Reshaping a nanobody against a phage tail terminator

The target is a tail terminator from unclassified Caudoviricetes, possibly a single domain of it: MSRAVVYDAILADGQLGMDDITFDAGNVKVNYDGDQRPNDRMFIVLRWEAPDIDLRGDDSTIRKGGHHLSVWVHMYQEFSTDFTRIDKVIDALDKLLVDIIDRPGSDGRTLVMVEPEGHSRDLRDVTYETFCRSASYKVLSRAT

The starting binder is a nanobody (VHH): EVQLVESGGGLVQAGGSLRLSCVASGITFGNNPVAWYRQPPGNERDWVATIVNLAVGYADSVKGRFTVSRDNAKNTLYLQMNSLEPEDTATYYCWDKLRKIWGQGTLVTVSS

Here is the predicted structure of the unmutated complex.
Amino acid sequence: MSRAVVYDAILADGQLGMDDITFDAGNVKVNYDGDQRPNDRMFIVLRWEAPDIDLRGDDSTIRKGGHHLSVWVHMYQEFSTDFTRIDKVIDALDKLLVDIIDRPGSDGRTLVMVEPEGHSRDLRDVTYETFCRSASYKVLSRAT
Amino acid sequence: EVQLVESGGGLVQAGGSLRLSCVASGITFGNNPVAWYRQPPGNERDWVATIVNLAVGYADSVKGRFTVSRDNAKNTLYLQMNSLEPEDTATYYCWDKLRKIWGQGTLVTVSS
């Protein structure tokens, strides 16, 4: 629903990366579950949870459409064992996503609210052989 | 064969304005991510602004003063720079993020 606004904002933020790491379509993925990890030493996976669905289907509740988003920041374990880079990206995401309220997206929706819901602990993804952390958000949007 | 050519740089007094252009040949910008970077004398290249589809992003240091836009009919990326400060003095580069291609740069000098 509001996925394009968030995705495009991440790609448009040139301060989100650091050192010689930048984030683009090659390493920013949506609901990625491929066998191989995305390229470039660090990557971001946006995981959109099932929407909050009002079983009654009222028009007033539908127009706000609520979703939970988790944003996972991965770093190849062979690149570094220091979470500092992950932590900086997580902090930058919190700042970025709050600032994009009222922006129309290419998907015809406008973000109404982005509410941070916290960060995960330091984690290791055994399948991708990465260190990772996530930031969670409640995201509300309306039709533009 | 593929080129990005920046223009519009020059000398301007603090508080003034300039408009930079970047014309692409051999490729089409389209909706792809394209950006402006700048390299102050003796420093590394710093990100300035990016446009992706309808989304724009700005470095904190230029937000509110600079505006990035794109004219796909002319295959041109623009940077409107207002309220220029001496700290904006740099060589400005156009960057095609998808193809990882830099332009040659255009020098902007802001005098106090």
């Amino acid at each position: 629903m509001s996925r394009a606004v968030v995705y495009d904002a991440i790609l448009a933020d040139g301060q989100l990366g650091m050192d010689d790491i930048t984030f683009d379509a090659g390493n920013v993925k949506v609901n990625y579950d491929g066998d191989q990890r995305p390229n470039d030493r660090m990557f971001i996976v946006l995981r959109w949870e099932a929407p909050d669905i009002d079983l009654r289907g009222d028009d007033s509740t539908i127009r706000k459409g609520g979703h939970h988003l988790s944003v996972w920041v991965h770093m190849y374990q062979e690149f570094s064992t220091d979470f500092t880079r992950i932590d900086k990206v997580i902090d930058a995401l919190d700042k970025l996503l709050v600032d994009i309220i009222d922006r129309p997206g290419s998907d015809g929706r406008t973000l109404v609210m982005v509410e941070p819901e916290g960060h995960s602990r330091d984690l290791r993804d055994v399948t991708y052989e990465t260190f990772c952390r996530s930031a969670s958000y409640k995201v509300l949007s309306r039709a533009t | 064969e593929v080129q990005l050519v920046e223009s519009g740089g020059g000398l301007v007094q603090a508080g003034g304005s300039l408009r930079l252009s970047c014309v692409a040949s051999g490729i089409t910008f389209g909706n792809n991510p394209v950006a402006w970077y700048r390299q102050p004398p003796g420093n590394e290249r710093d990100w300035v602004a990016t446009i992706v589809n309808l989304a724009v992003g700005y470095a904190d240091s230029v937000k509110g003063r600079f505006t990035v836009s794109r004219d796909n009919a002319k295959n041109t990326l623009y940077l409107q720079m207002n309220s220029l400060e001496p700290e904006d003095t740099a060589t400005y580069y156009c960057w095609d993020k998808l193809r990882k291609i830099w332009g040659q740069g255009t020098l902007v000098t802001v005098s106090s």

The site centres on a target helix carrying Asp8, Leu11 and Ala12, flanked by loops bearing Asp13 to Gln15, Phe23 and Asp24, and Arg103 to Ser106. The nanobody, numbered sequentially rather than by an antibody scheme, lays CDR2 against the helix. Its framework Trp47 and Asp60 meet the Gln15 loop, and its CDR3 Lys100 forms a salt bridge with target Asp24. All structures and binding outcomes here are computer predictions, not measurements.

1. What happens with Thr50→Val, in CDR2? It is predicted to be very harmful. Thr50 rests against target Ala12, whereas the mutant cannot be placed reliably. Valine is similar in size but lacks the hydroxyl, so that group may matter, although the contacts do not show why.

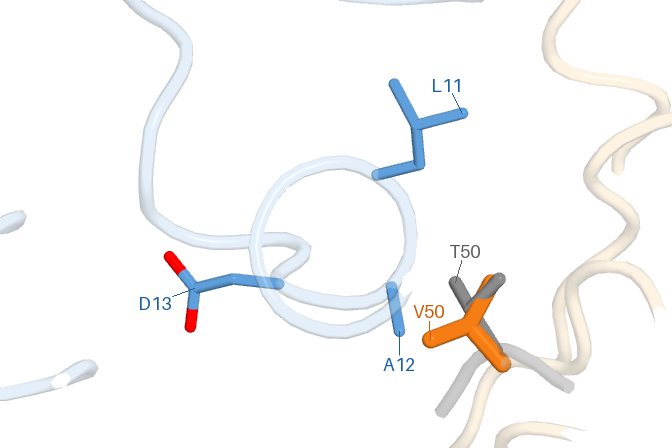
Thr50→Val, with the old side chain gray, the new one orange, and target Leu11, Ala12 and Asp13 blue. Dashes in these pictures mark polar contacts in a single prediction; the description keeps to bonds found in a majority of the models.

2. How does Val52→Thr + Leu54→Gly fare, further along CDR2? The modelled interaction gets much weaker. In the parent sequence, Val52 sits against target Asp8, Leu11 and Ala12, while Leu54 grazes target Gly105 and Ser106. The mutant's position is uncertain. A hydroxyl on a largely nonpolar patch, or a more flexible loop, could be responsible.

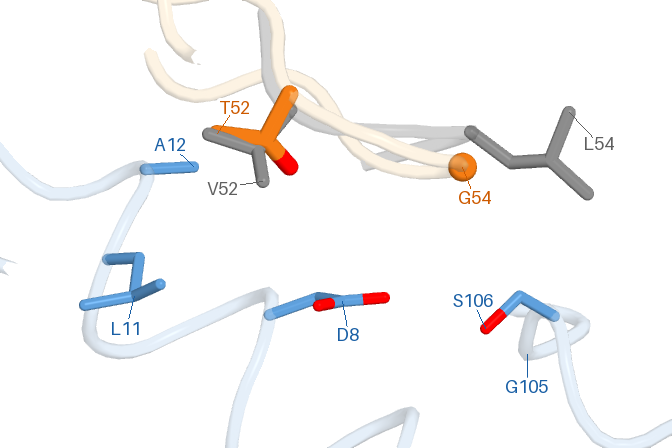
Val52→Thr + Leu54→Gly, overlaid on the parent pose near target Asp8, Leu11, Ala12 and Ser106.

3. What about Val52→Ile + Val56→Tyr + Lys97→Thr? This set is predicted to be severely damaging. The parent's Val56 makes a backbone hydrogen bond to target Arg103, and its CDR3 Lys97 bonds to the backbone of target Leu11 and Phe23. With no dependable structure for the mutant, crowding in CDR2 is only one possible explanation.

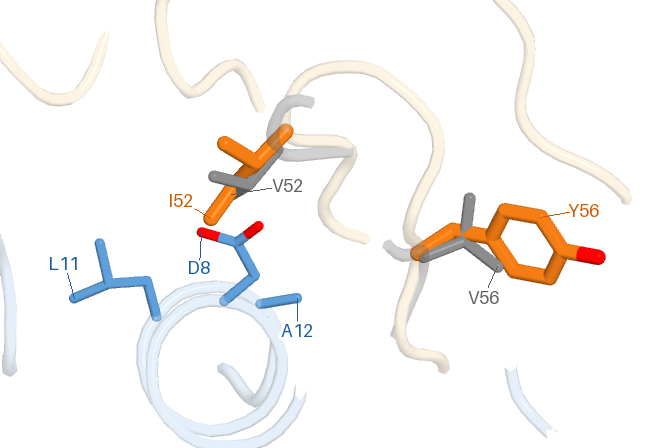
Val52→Ile + Val56→Tyr, overlaid on the parent pose beside target Asp8, Leu11 and Ala12.

4. What does Ala55→Lys do in CDR2? It makes the modelled interaction far weaker. Ala55 lies against target Asp8, which lysine could in principle pair with, yet no convincing complex emerges. Target Val5, Ile100 and Arg103 are also nearby, and such hydrophobic or positive neighbours may suit lysine poorly.

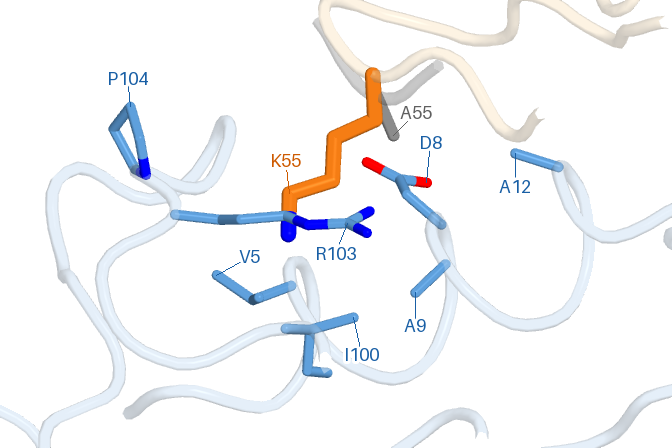
Ala55→Lys, superimposed on the parent pose among target Val5, Asp8, Ile100 and Arg103.

5. Does Thr50→Trp + Asn53→His change the picture? The pair is predicted to be very harmful. It replaces the threonine against target Ala12 and the asparagine that hydrogen-bonds to target Asp8. The new contacts are unresolved. Tryptophan may be too bulky here, but its effect cannot be separated from histidine's.

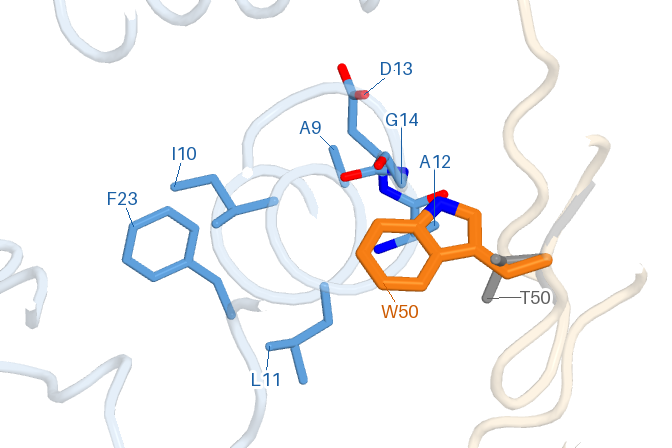
Thr50→Trp, overlaid on the parent pose near target Leu11, Ala12, Asp13 and Phe23.

6. And Thr50→Lys + Asn53→Asp + Val56→Thr? Again the modelled interaction gets much weaker, and the mutant has no trustworthy placement. In the parent's arrangement, lysine would bring a charge against target Ala12, and aspartate would face the like charge of target Asp8. Either could be costly.

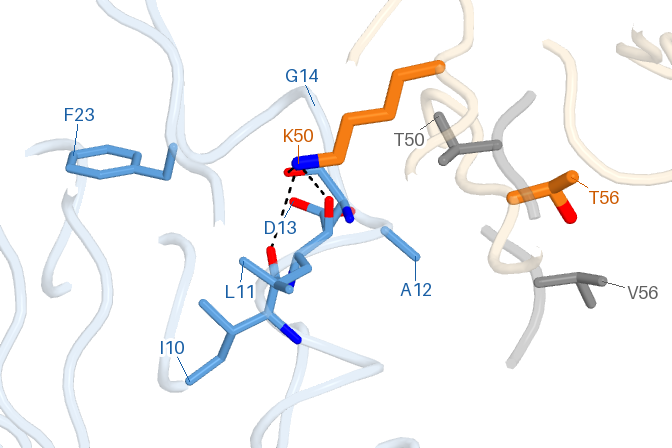
Thr50→Lys + Val56→Thr, with target Leu11, Ala12, Asp13 and Phe23.

7. What follows from Val52→Phe + Leu54→Asn + Lys97→Tyr? The combination is predicted to be damaging. Aromatic rings replace two side chains that both contact target Leu11, while binder position 54 turns polar. The rings may not fit, though the modelled complex is too uncertain to tell.

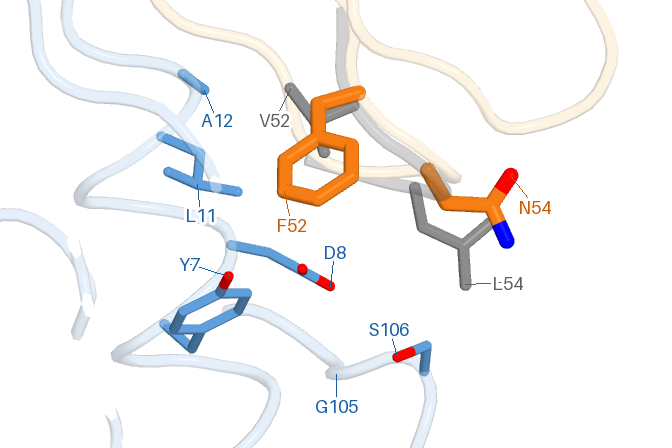
Val52→Phe + Leu54→Asn, superimposed on the parent pose by target Asp8, Leu11, Ala12 and Ser106.

8. How does Ala55→Ile + Lys97→Gln compare? It is predicted to be highly advantageous and becomes the parent sequence. Where Ala55 meets only target Asp8, Ile55 also reaches Val5, Ala9, Ile100 and Arg103, plausibly filling a partly hydrophobic hollow. Gln97 stays against target Asp24 but gives up lysine's hydrogen bonds to the target backbone. Framework Lys63 also comes near the like charge of target Lys95. This mutant alone cannot apportion the gain between its substitutions.

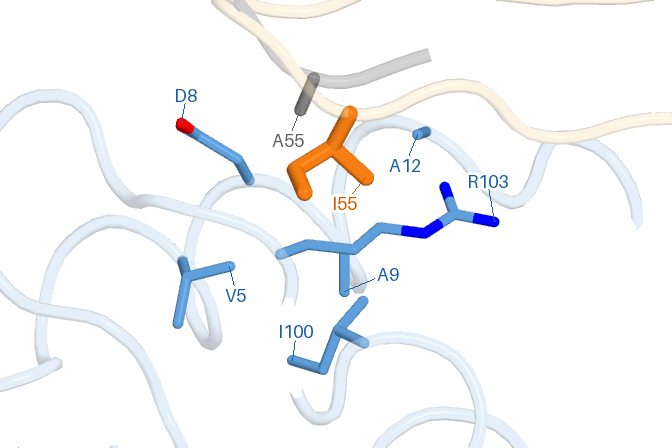
Ala55→Ile among target Val5, Asp8, Ala9, Ile100 and Arg103.

9. On this new parent, what does Val52→Lys + Ile55→Val do? The modelled interaction gets far weaker. No reliable arrangement is found, but lysine would push a long, charged side chain toward target Leu11 and Ala12, and valine might fill less of the hollow that Ile55 occupies.

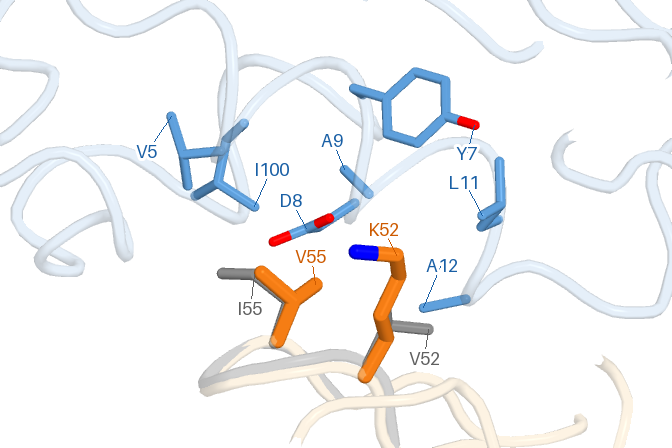
Val52→Lys + Ile55→Val, overlaid on the parent pose with target Val5, Asp8, Leu11, Ala12 and Ile100.

10. What is the effect of Asn53→Ser + Val56→Ala? It is predicted to be harmless, with about the same result, so the parent sequence stays. Ser53 loses the hydrogen bond to target Asp8 and only brushes that residue and Ser106. Ala56, like valine, skims target Ala12 and Arg103. The hydrogen bond therefore appears dispensable in this setting.

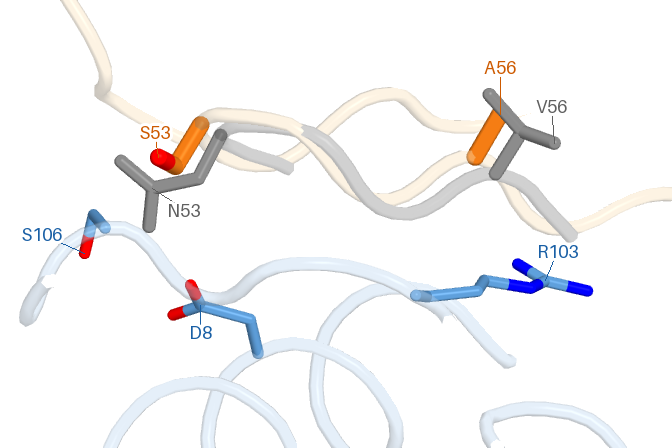
Asn53→Ser + Val56→Ala beside target Asp8, Arg103 and Ser106.

11. What about Asn53→Gly + Val56→Pro + Ala59→His, all in CDR2? The trio is predicted to be helpful and is carried forward. Gly53 hardly meets target Asp8, but Pro56 settles against target Arg103. His59 packs and hydrogen-bonds with target Gln15, which alanine scarcely reaches, and binder Lys63 gains a salt bridge to target Asp99. The added contacts or an altered loop shape may explain the shared gain.

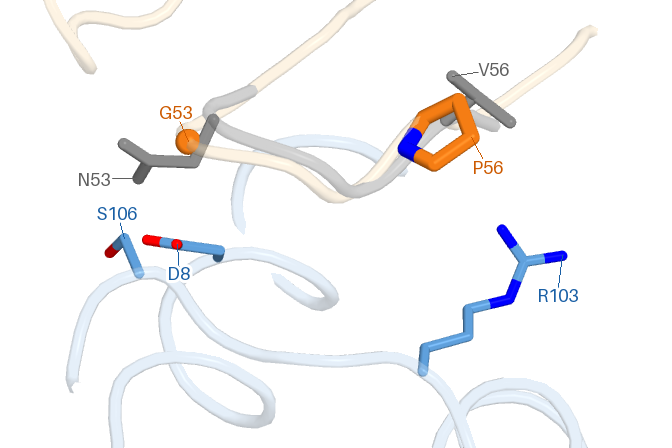
Asn53→Gly + Val56→Pro beside target Asp8, Arg103 and Ser106.

12. How does the nanobody respond to Asn31→Arg + Pro33→Ala + Tyr58→Pro, spanning CDR1 and CDR2? The change is predicted to be severely damaging. The original residues only graze target Ser106, Leu11 and Gln15, respectively, and the mutant cannot be positioned with confidence, so contacts explain little. Removing one proline and adding another might disturb the nanobody's backbone.

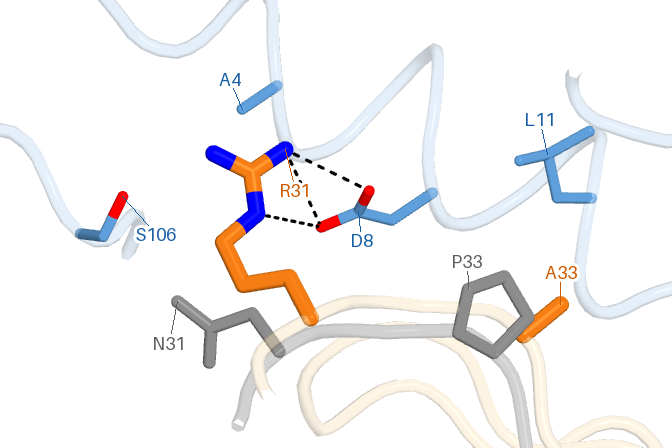
Asn31→Arg + Pro33→Ala near target Ala4, Asp8, Leu11 and Ser106.

13. What comes of Pro56→Tyr + Gly57→Phe? The modelled interaction gets much weaker. Pro56 leans on target Arg103, and Gly57 lightly touches target Ala12. Where the mutant sits is unclear, but two large rings could crowd the helix or reshape CDR2.

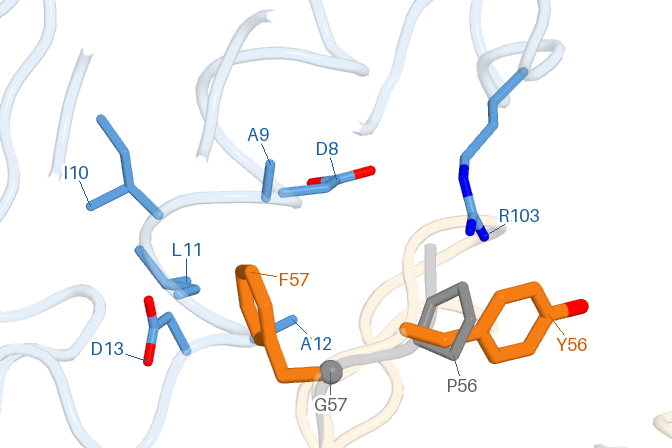
Pro56→Tyr + Gly57→Phe, superimposed on the parent pose near target Asp8, Ala12 and Arg103.

14. What if Gln97→Lys restores the starting residue? The reversal is predicted to be harmful, so glutamine stays. Lys97 hydrogen-bonds to the backbone of target Phe23, but glutamine's packing against target Asp24 disappears, as does the salt bridge from binder Lys100 to that aspartate. Glutamine may better accommodate the bridge in this parent, although the starting design holds it with Lys97 present.

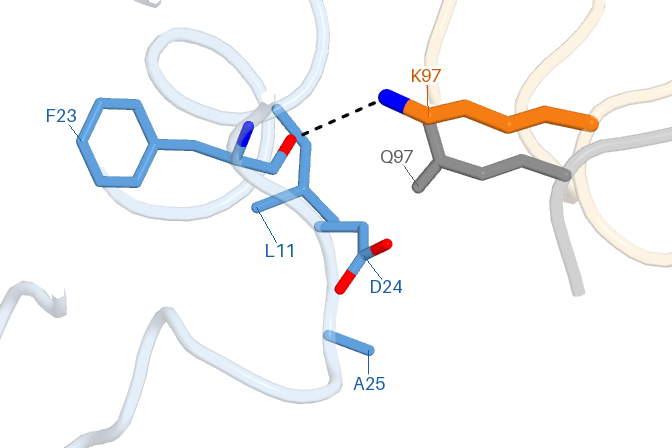
Gln97→Lys with target Leu11, Phe23, Asp24 and Ala25.

15. How does Val52→Ala fare on its own? The modelled interaction gets stronger, and the substitution is kept. Alanine retains the contacts with target Asp8, Leu11 and Ala12. Relative to the parent, binder Pro33 gains packing against target Leu11 and binder Ile55 against target Ile100, while the Lys63 bridge to target Asp99 is lost. The smaller side chain may let its neighbours settle closer.

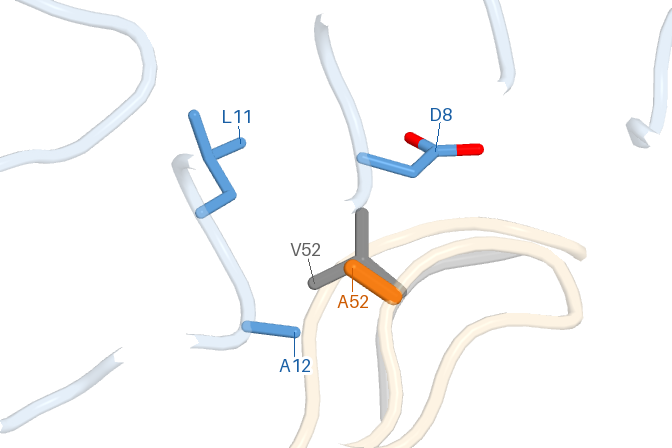
Val52→Ala against target Asp8, Leu11 and Ala12.

The best design carries Val52→Ala + Asn53→Gly + Ala55→Ile + Val56→Pro + Ala59→His + Lys97→Gln. Its interface is confidently modelled, and its predicted interaction is far stronger than the starting design's.

Its sequence is: EVQLVESGGGLVQAGGSLRLSCVASGITFGNNPVAWYRQPPGNERDWVATIAGLIPGYHDSVKGRFTVSRDNAKNTLYLQMNSLEPEDTATYYCWDQLRKIWGQGTLVTVSS

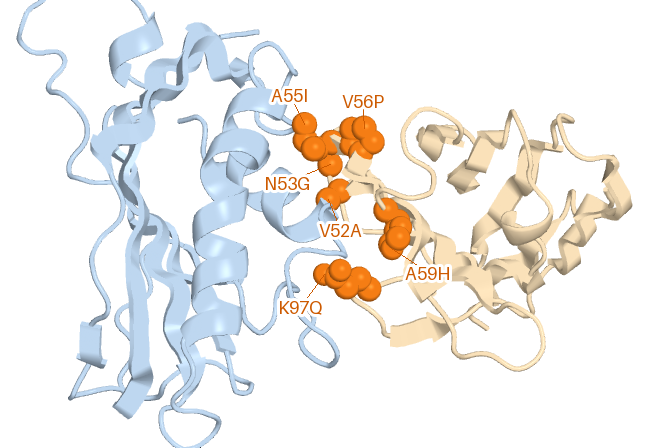
The final complex, with the target pale blue, the nanobody pale orange and the substituted side chains as orange spheres.

For this target, the predictions favor a close fit of CDR2 against the helix. That means threonine at binder position 50 against target Ala12, a small alanine at 52, and a hydrophobic isoleucine at 55 reaching toward target Val5 and Ile100. Around this core, binder Trp47 covers the target's Asp13 to Gln15 loop, with His59 and Asp60 supplying hydrogen bonds to Gln15. In CDR3, neutral Gln97 and positive Lys100 attend to target Asp24. Binder Gly53, Pro56 and His59 are supported only as a group.

The predictions argue most directly against valine at binder position 50 and lysine at 55 or 97. Bulky or charged residues at 50 and 52, aromatic rings at 56 and 57, and proline changes at 33 and 58 also look unfavorable, though that evidence comes only from mutants with several substitutions.